A binder for this site on the molybdopterin synthase sulfur carrier subunit from Haladaptataceae faced a mixed chemical problem. Aromatic rings and prolines offered surface to bury, but they lay among positively charged side chains and loop backbone, which are costly to take out of water without a polar partner.

Target sequence: MDKPTFDGGAHFRHVPVGDDMRLTVYGPLRSATGEKTVSMAFDGGTVEDALAAFVERYPRAETQLFDDDGSLRTSARISVNGERVEVDDACPADAEVTVFPAVQGGRTDGQGRPTDG

Starting design, a 94-residue minibinder: SEEMKRQVIAVARAYLAWPDADAKELAFIMELLGPYVESERSRRLMREIKEKIERMRELEAREGSLSPEERRELERLREEIKRLYYEIARILEQ

Predicted structure:
Amino acid sequence: MDKPTFDGGAHFRHVPVGDDMRLTVYGPLRSATGEKTVSMAFDGGTVEDALAAFVERYPRAETQLFDDDGSLRTSARISVNGERVEVDDACPADAEVTVFPAVQGGRTDGQGRPTDG
Amino acid sequence: SEEMKRQVIAVARAYLAWPDADAKELAFIMELLGPYVESERSRRLMREIKEKIERMRELEAREGSLSPEERRELERLREEIKRLYYEIARILEQ
Repeated sequence: MDKPTFDGGAHFRHVPVGDDMRLTVYGPLRSATGEKTVSMAFDGGTVEDALAAFVERYPRAETQLFDDDGSLRTSARISVNGERVEVDDACPADAEVTVFPAVQGGRTDGQGRPTDG
Repeated sequence: SEEMKRQVIAVARAYLAWPDADAKELAFIMELLGPYVESERSRRLMREIKEKIERMRELEAREGSLSPEERRELERLREEIKRLYYEIARILEQ
């Protein structure tokens, strides 16, 4: 007896119909992603939502983008579809996002650990 | 301040160390260093970088149809821009 297909998948519009957000990361962020350009599922929202999804997928990017209080570092730069944006700006589900991390090389000693980096 | 300048230069050097920089990344380095570029010599180097980035953007716009010579030009531009940025960084560190 063949197992019937699970019909729930046909109605999961957000998962199987992935409007993939494409992120291009620069500088030391590549150590967090391992790649210059990554694609990931995103349902649309704000830039803040997009960055949260990105950090959830790539946790090592968190300290490069966010201060200890959880706010975006002031020197980080985000673009959506070629336009510079702020965290509250809209970010479509199929956006092309460019992420430049904050200034870290002058004072940072690692990825948030005081040990060898 | 001098401490902030040193931090910005260190970050610029970190960006330059990553391979395969595209014109957008190289233009971002210009934004990082720009506030500190004040000497006549560093301004000349920055103008040269700007021209090379413009050419790089032109080539990148046709990425799928570049000739082998144009691909080599793209690689040369990348390396030349990095060399010029390292020279600017040295000037700023003095």

All structures and outcomes below were computed, and none was measured in an experiment. The starting design could not be placed reliably on the target.

## Mutant 1: Second helix

After Glu25Ile/Phe28Trp/Glu31Lys, the binder was predicted to bind more loosely than the starting design. Its second helix lost two acids and gained a larger ring, but neither design had a dependable pose to explain the result.

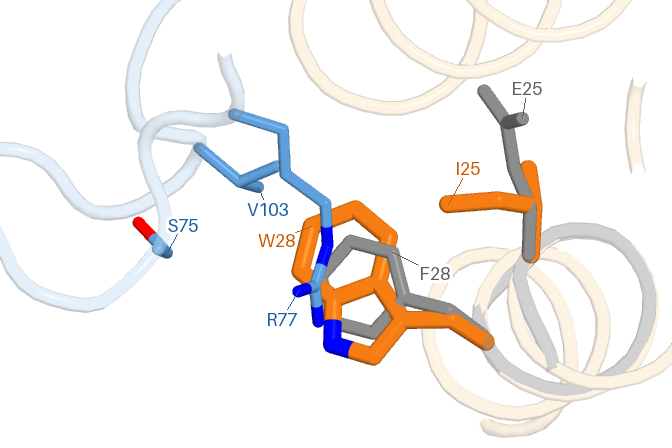
Phe28Trp and Glu25Ile near target Ser75, Arg77 and Val103, with the old binder laid onto the new pose (old side chains gray, new ones orange, target residues blue). Throughout, dashed lines are the polar contacts of just the one model drawn; a bond that most other predictions lack is treated as absent in the text.

## Mutant 2: Both helices

The Gln7Asn/Ala10Tyr/Phe28Gln mutant was assessed next, and its predicted binding was weaker than that of the starting design. An aromatic ring was added to the first helix and another removed from the second. The pose remained uncertain, and no single mutation could be blamed.

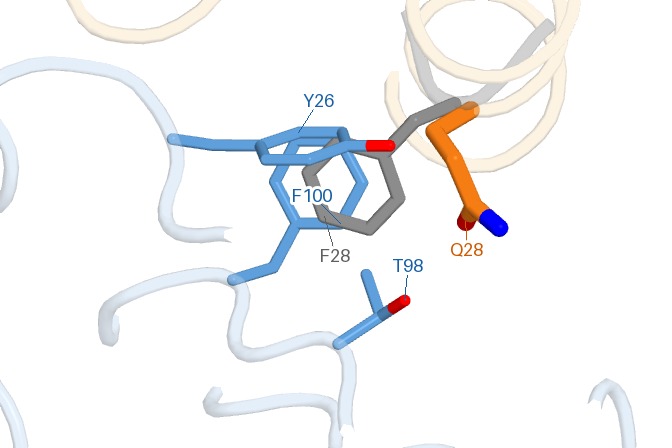
Phe28Gln near target Tyr26, Thr98 and Phe100, with the old binder laid onto the new pose.

## Mutant 3: A loop aromatic

With Trp18Tyr, affinity was expected to hold about steady. Replacing an indole with a phenol kept this loop position aromatic and left the binding mode unresolved. The starting design was retained.

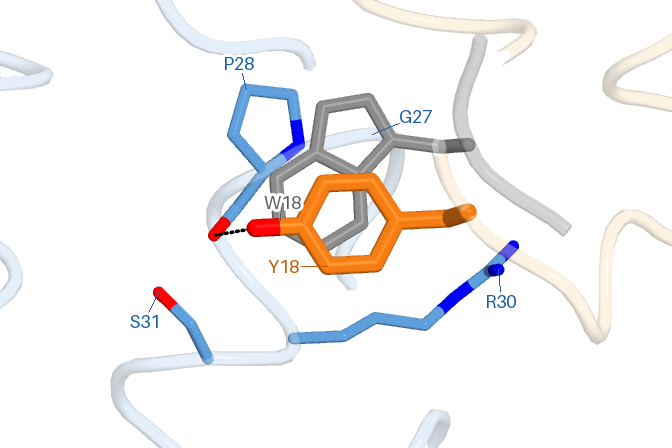
Trp18Tyr with target Gly27, Pro28, Arg30 and Ser31.

## Mutant 4: Redistributing rings

After Ala10Tyr/Trp18His/Phe28Val, modelled binding was looser than at the start. The first helix gained bulk while the loop and second helix lost it, with no trustworthy contacts to show which mattered.

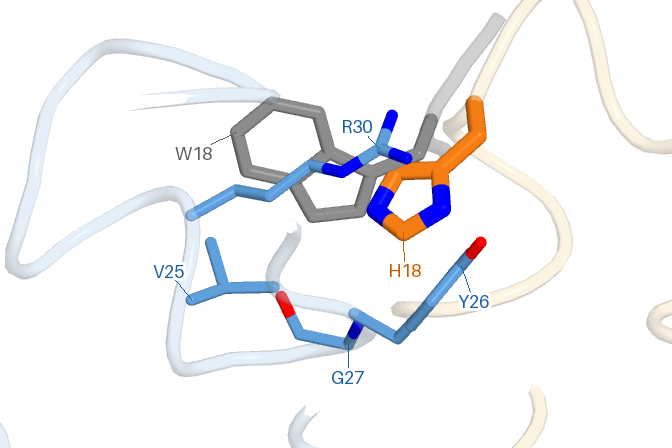
Trp18His near target Val25, Tyr26, Gly27 and Arg30, with the old binder laid onto the new pose.

## Mutant 5: Moving an acid

For Gln7Asp/Trp18Tyr/Asp22Met, computed binding was weaker than that of the starting design. An acid effectively moved from the loop to the first helix, but without a settled pose the cause stayed unknown.

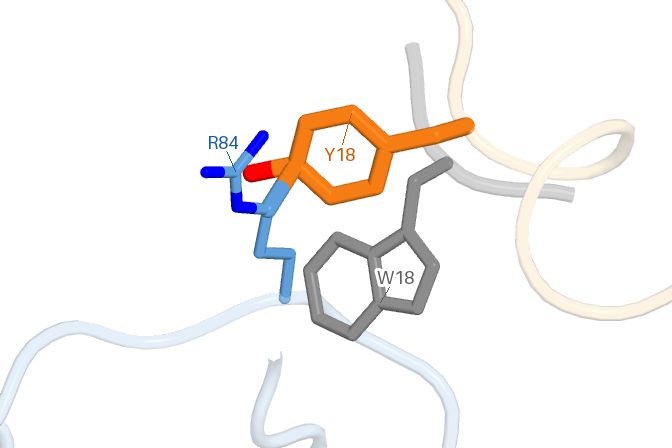
Trp18Tyr near target Arg84, with the old binder laid onto the new pose.

## Mutant 6: Position 10

With Ala10Glu, affinity was expected to stay much the same. The extra charge on the first helix produced no clear binding mode and was not kept.

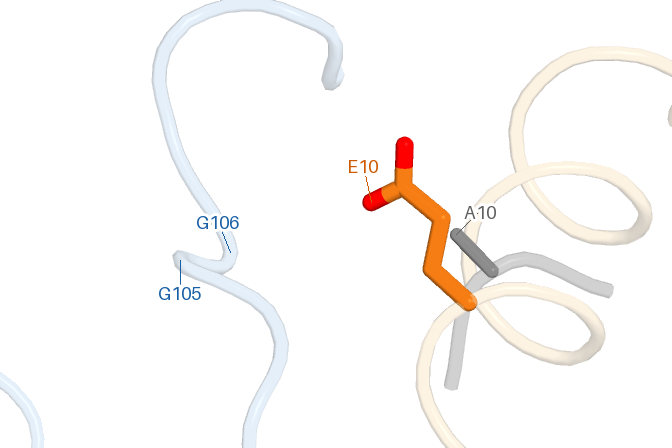
Ala10Glu with target Gly105 and Gly106.

## Mutant 7: Smaller side chains

After Tyr15His/Trp18Tyr/Ala27Gly, the binder was predicted to bind more tightly, and it became the best design so far. A credible pose now emerged. His15, in the binder's first helix, lay against target Tyr26, Gly27, Phe100 and Pro101 and hydrogen-bonded to the backbone of that glycine. The binder's loop Tyr18 covered target Gly27, Pro28 and Arg30 and hydrogen-bonded to target Ser31. The binder's own Gly27, in the second helix, made no lasting contact.

Rings bearing polar groups can bury surface while satisfying hydrogen bonds, which plausibly suited this patch. Still, Trp18Tyr alone had been neutral, and the gain could not be assigned to one mutation.

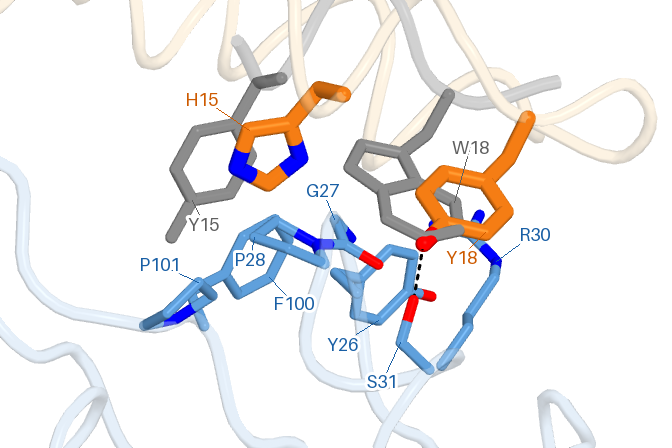
Tyr15His and Trp18Tyr with target Tyr26, Gly27, Pro28, Arg30, Ser31, Phe100 and Pro101.

## Mutant 8: Position 14

The Ala14Glu mutant had far stronger predicted binding than the best design so far and replaced it. This first-helix residue rested on target Pro28 both before and after, while binder Lys24 gained contact with target Thr98. An added acid may have complemented the site's positive charge, but no new salt bridge appeared, and the contacts did not explain so large a gain.

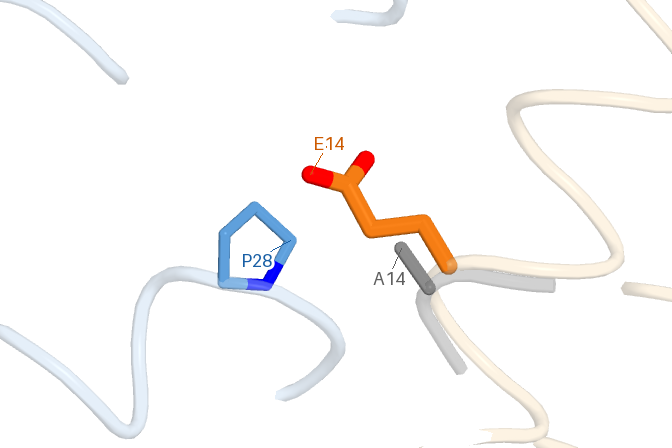
Ala14Glu with target Pro28.

## Mutant 9: Position 24

With Lys24Ala, affinity was expected to hold steady, and lysine stayed. From the second helix, it had leaned on target Tyr26, Thr98 and Phe100, whereas alanine only grazed the two rings. That packing, including the newly gained threonine contact, apparently gave little net benefit.

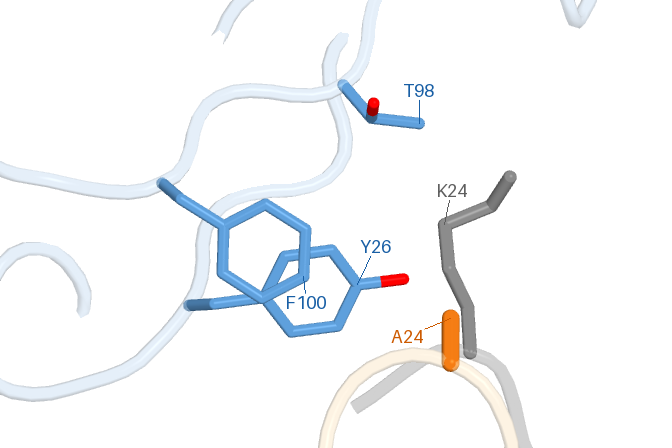
Lys24Ala with target Tyr26, Thr98 and Phe100.

## Mutant 10: Position 7

After Gln7Tyr, the binder was predicted to bind far more loosely. Glutamine in the first helix had only brushed target Gln104, Gly105 and Gly106. Tyrosine settled against target Gln104, but binder His15 lost its hydrogen bond to target Gly27, and binder Lys24 lost contact with target Thr98. The bulky ring may have shifted the binder, making a local contact at the expense of others.

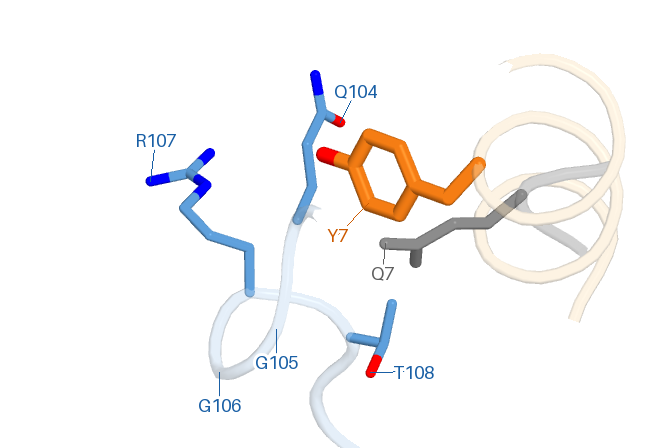
Gln7Tyr with target Gln104, Gly105, Gly106, Arg107 and Thr108.

## Mutant 11: Position 20

For Asp20Leu, computed binding was far weaker than that of the best design so far. The loop aspartate had formed a salt bridge with target Arg30 and a backbone hydrogen bond with target Lys36. With leucine, no reliable pose remained, probably because a hydrocarbon side chain could not replace the charge pairing.

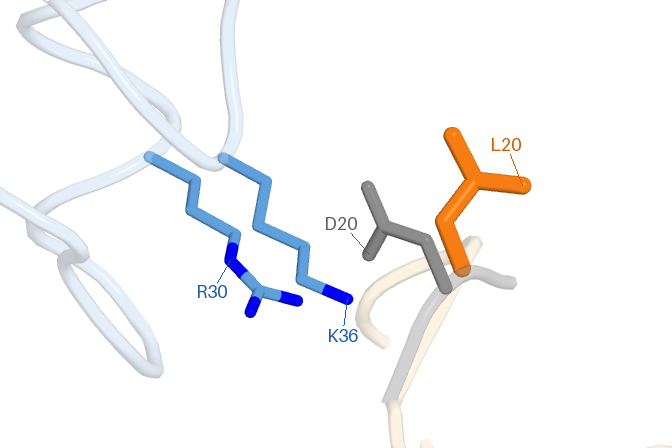
Asp20Leu with target Arg30 and Lys36.

## Mutant 12: Charges and rings

With Glu3Lys/Tyr18Leu/Phe28Asp, affinity was expected to fall sharply. Binder Glu3, in the first helix, had made no stable contact. Binder Tyr18, however, had covered target Gly27, Pro28 and Arg30, and binder Phe28 had lain against target Arg77 and Phe100. The mutant lacked a defined pose. Losing both rings was a likely cause, although the three effects could not be separated.

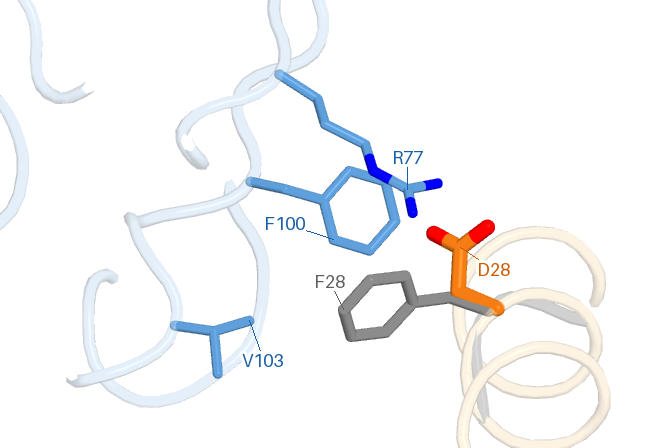
Phe28Asp near target Arg77, Phe100 and Val103, with the mutant laid onto the earlier design's pose.

## Mutant 13: Position 11

After Val11Ser, modelled binding was tighter, and the mutation was carried forward. Both side chains touched target Val103 from the first helix, so the contacts offered no clear explanation. Serine may have fitted more easily than the branched valine.

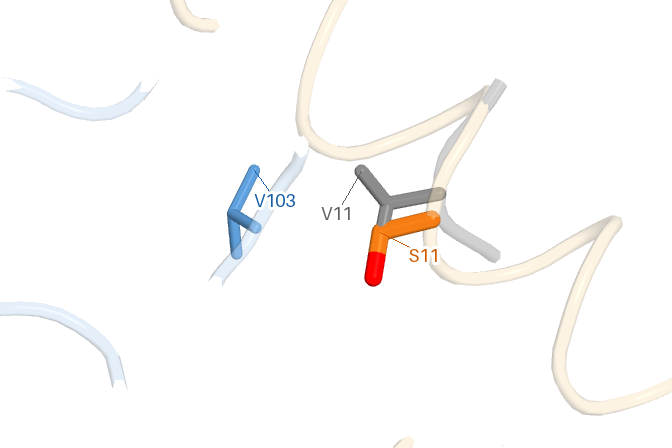
Val11Ser with target Val103.

## Mutant 14: Position 25

The Glu25Pro mutant had far weaker predicted binding than the best design so far. In the second helix, glutamate had packed against target Tyr26 and Phe100, hydrogen-bonded to the backbone of target Gly27 and formed a salt bridge with target Arg30. With proline the pose became uncertain. It lacked the carboxylate for those polar interactions and may also have disturbed the helix.

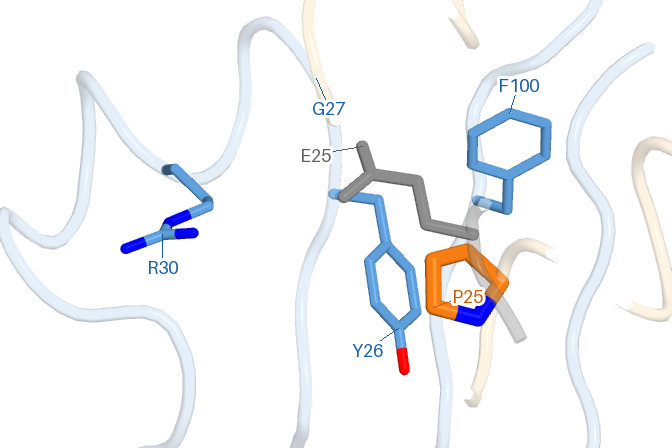
Glu25Pro with target Tyr26, Gly27, Arg30 and Phe100.

## Mutant 15: Position 11 revisited

With Ser11Gln, affinity was expected to fall. Glutamine kept the contact with target Val103 and even added a hydrogen bond to the backbone of target Gln104. Since serine outperformed both valine and glutamine, small size seemed to matter more here than polarity alone.

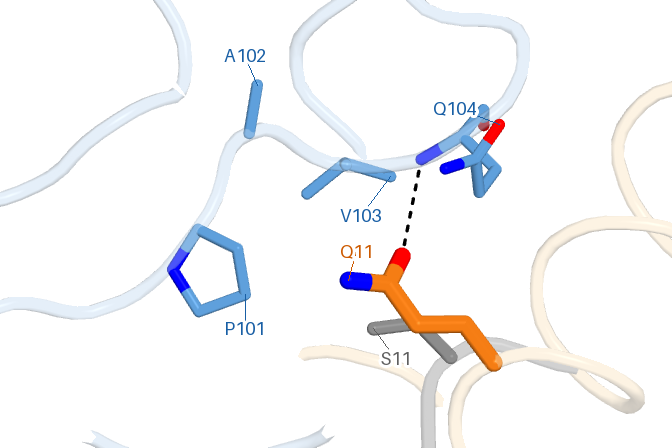
Ser11Gln with target Pro101, Ala102, Val103 and Gln104.

## Mutant 16: Position 31

After Glu31Asp, the binder was predicted to bind much as before, and glutamate was retained. Either acid formed a salt bridge from the second helix to target Arg77, suggesting that this pairing tolerated a shorter side chain.

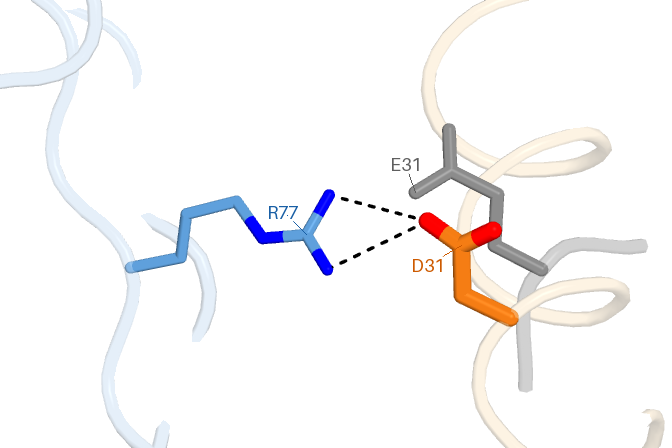
Glu31Asp with target Arg77.

## Mutant 17: Position 25 revisited

For Glu25Val, computed binding was far weaker than that of the best design so far. Valine could not reproduce glutamate's bonds to target Gly27 and Arg30, and the binder could no longer be placed reliably. Because proline and valine fared alike, loss of the glutamate was a simpler explanation than any distortion peculiar to proline.

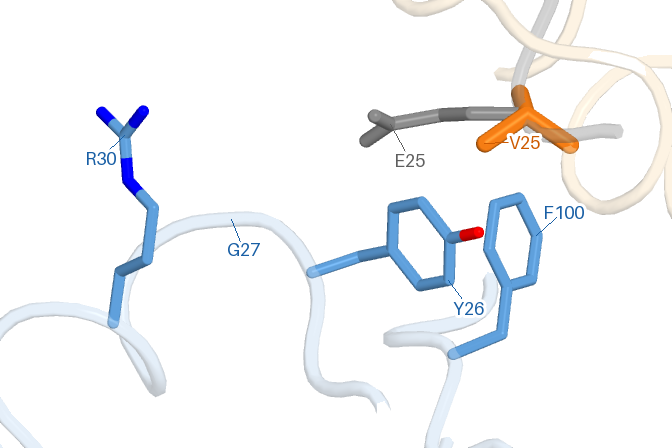
Glu25Val with target Tyr26, Gly27, Arg30 and Phe100.

## What the predictions favored

The best design overall carried Val11Ser/Ala14Glu/Tyr15His/Trp18Tyr/Ala27Gly. It had a well-defined modelled interface and was predicted to bind far more strongly than the starting design.

Final sequence: SEEMKRQVIASAREHLAYPDADAKELGFIMELLGPYVESERSRRLMREIKEKIERMRELEAREGSLSPEERRELERLREEIKRLYYEIARILEQ

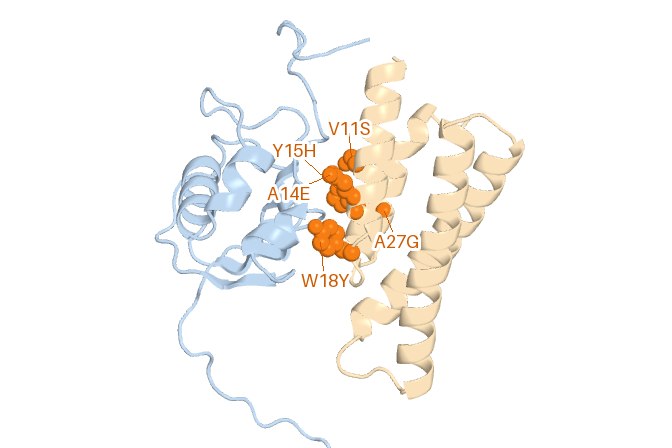
The final complex, with the target pale blue, the binder pale orange and side chains that differ from the start as orange spheres.

The predictions favored acids facing the target's basic residues. The strongest cases were binder Asp20 and Glu25, both paired with target Arg30. Either acid served at binder position 31, opposite target Arg77. Binder Asp22 paired with target Lys36 and hydrogen-bonded to target Tyr26, though it was never mutated alone. Glutamate was strongly preferred to alanine at binder position 14, beside target Pro28, for unclear reasons.

Rings supplied much of the packing, although their individual contributions to this interface were not isolated. The binder's His15 and Tyr18 combined it with hydrogen bonds around target Gly27 and Ser31, while binder Phe28 covered target Arg77 and Phe100. A small serine was favored at binder position 11, and position 24 tolerated alanine.

The predictions argued against nonpolar replacements for binder Asp20 or Glu25, a bulky ring at position 7 and, less certainly, removing the rings at positions 18 and 28. An extra contact did not by itself mean stronger predicted binding.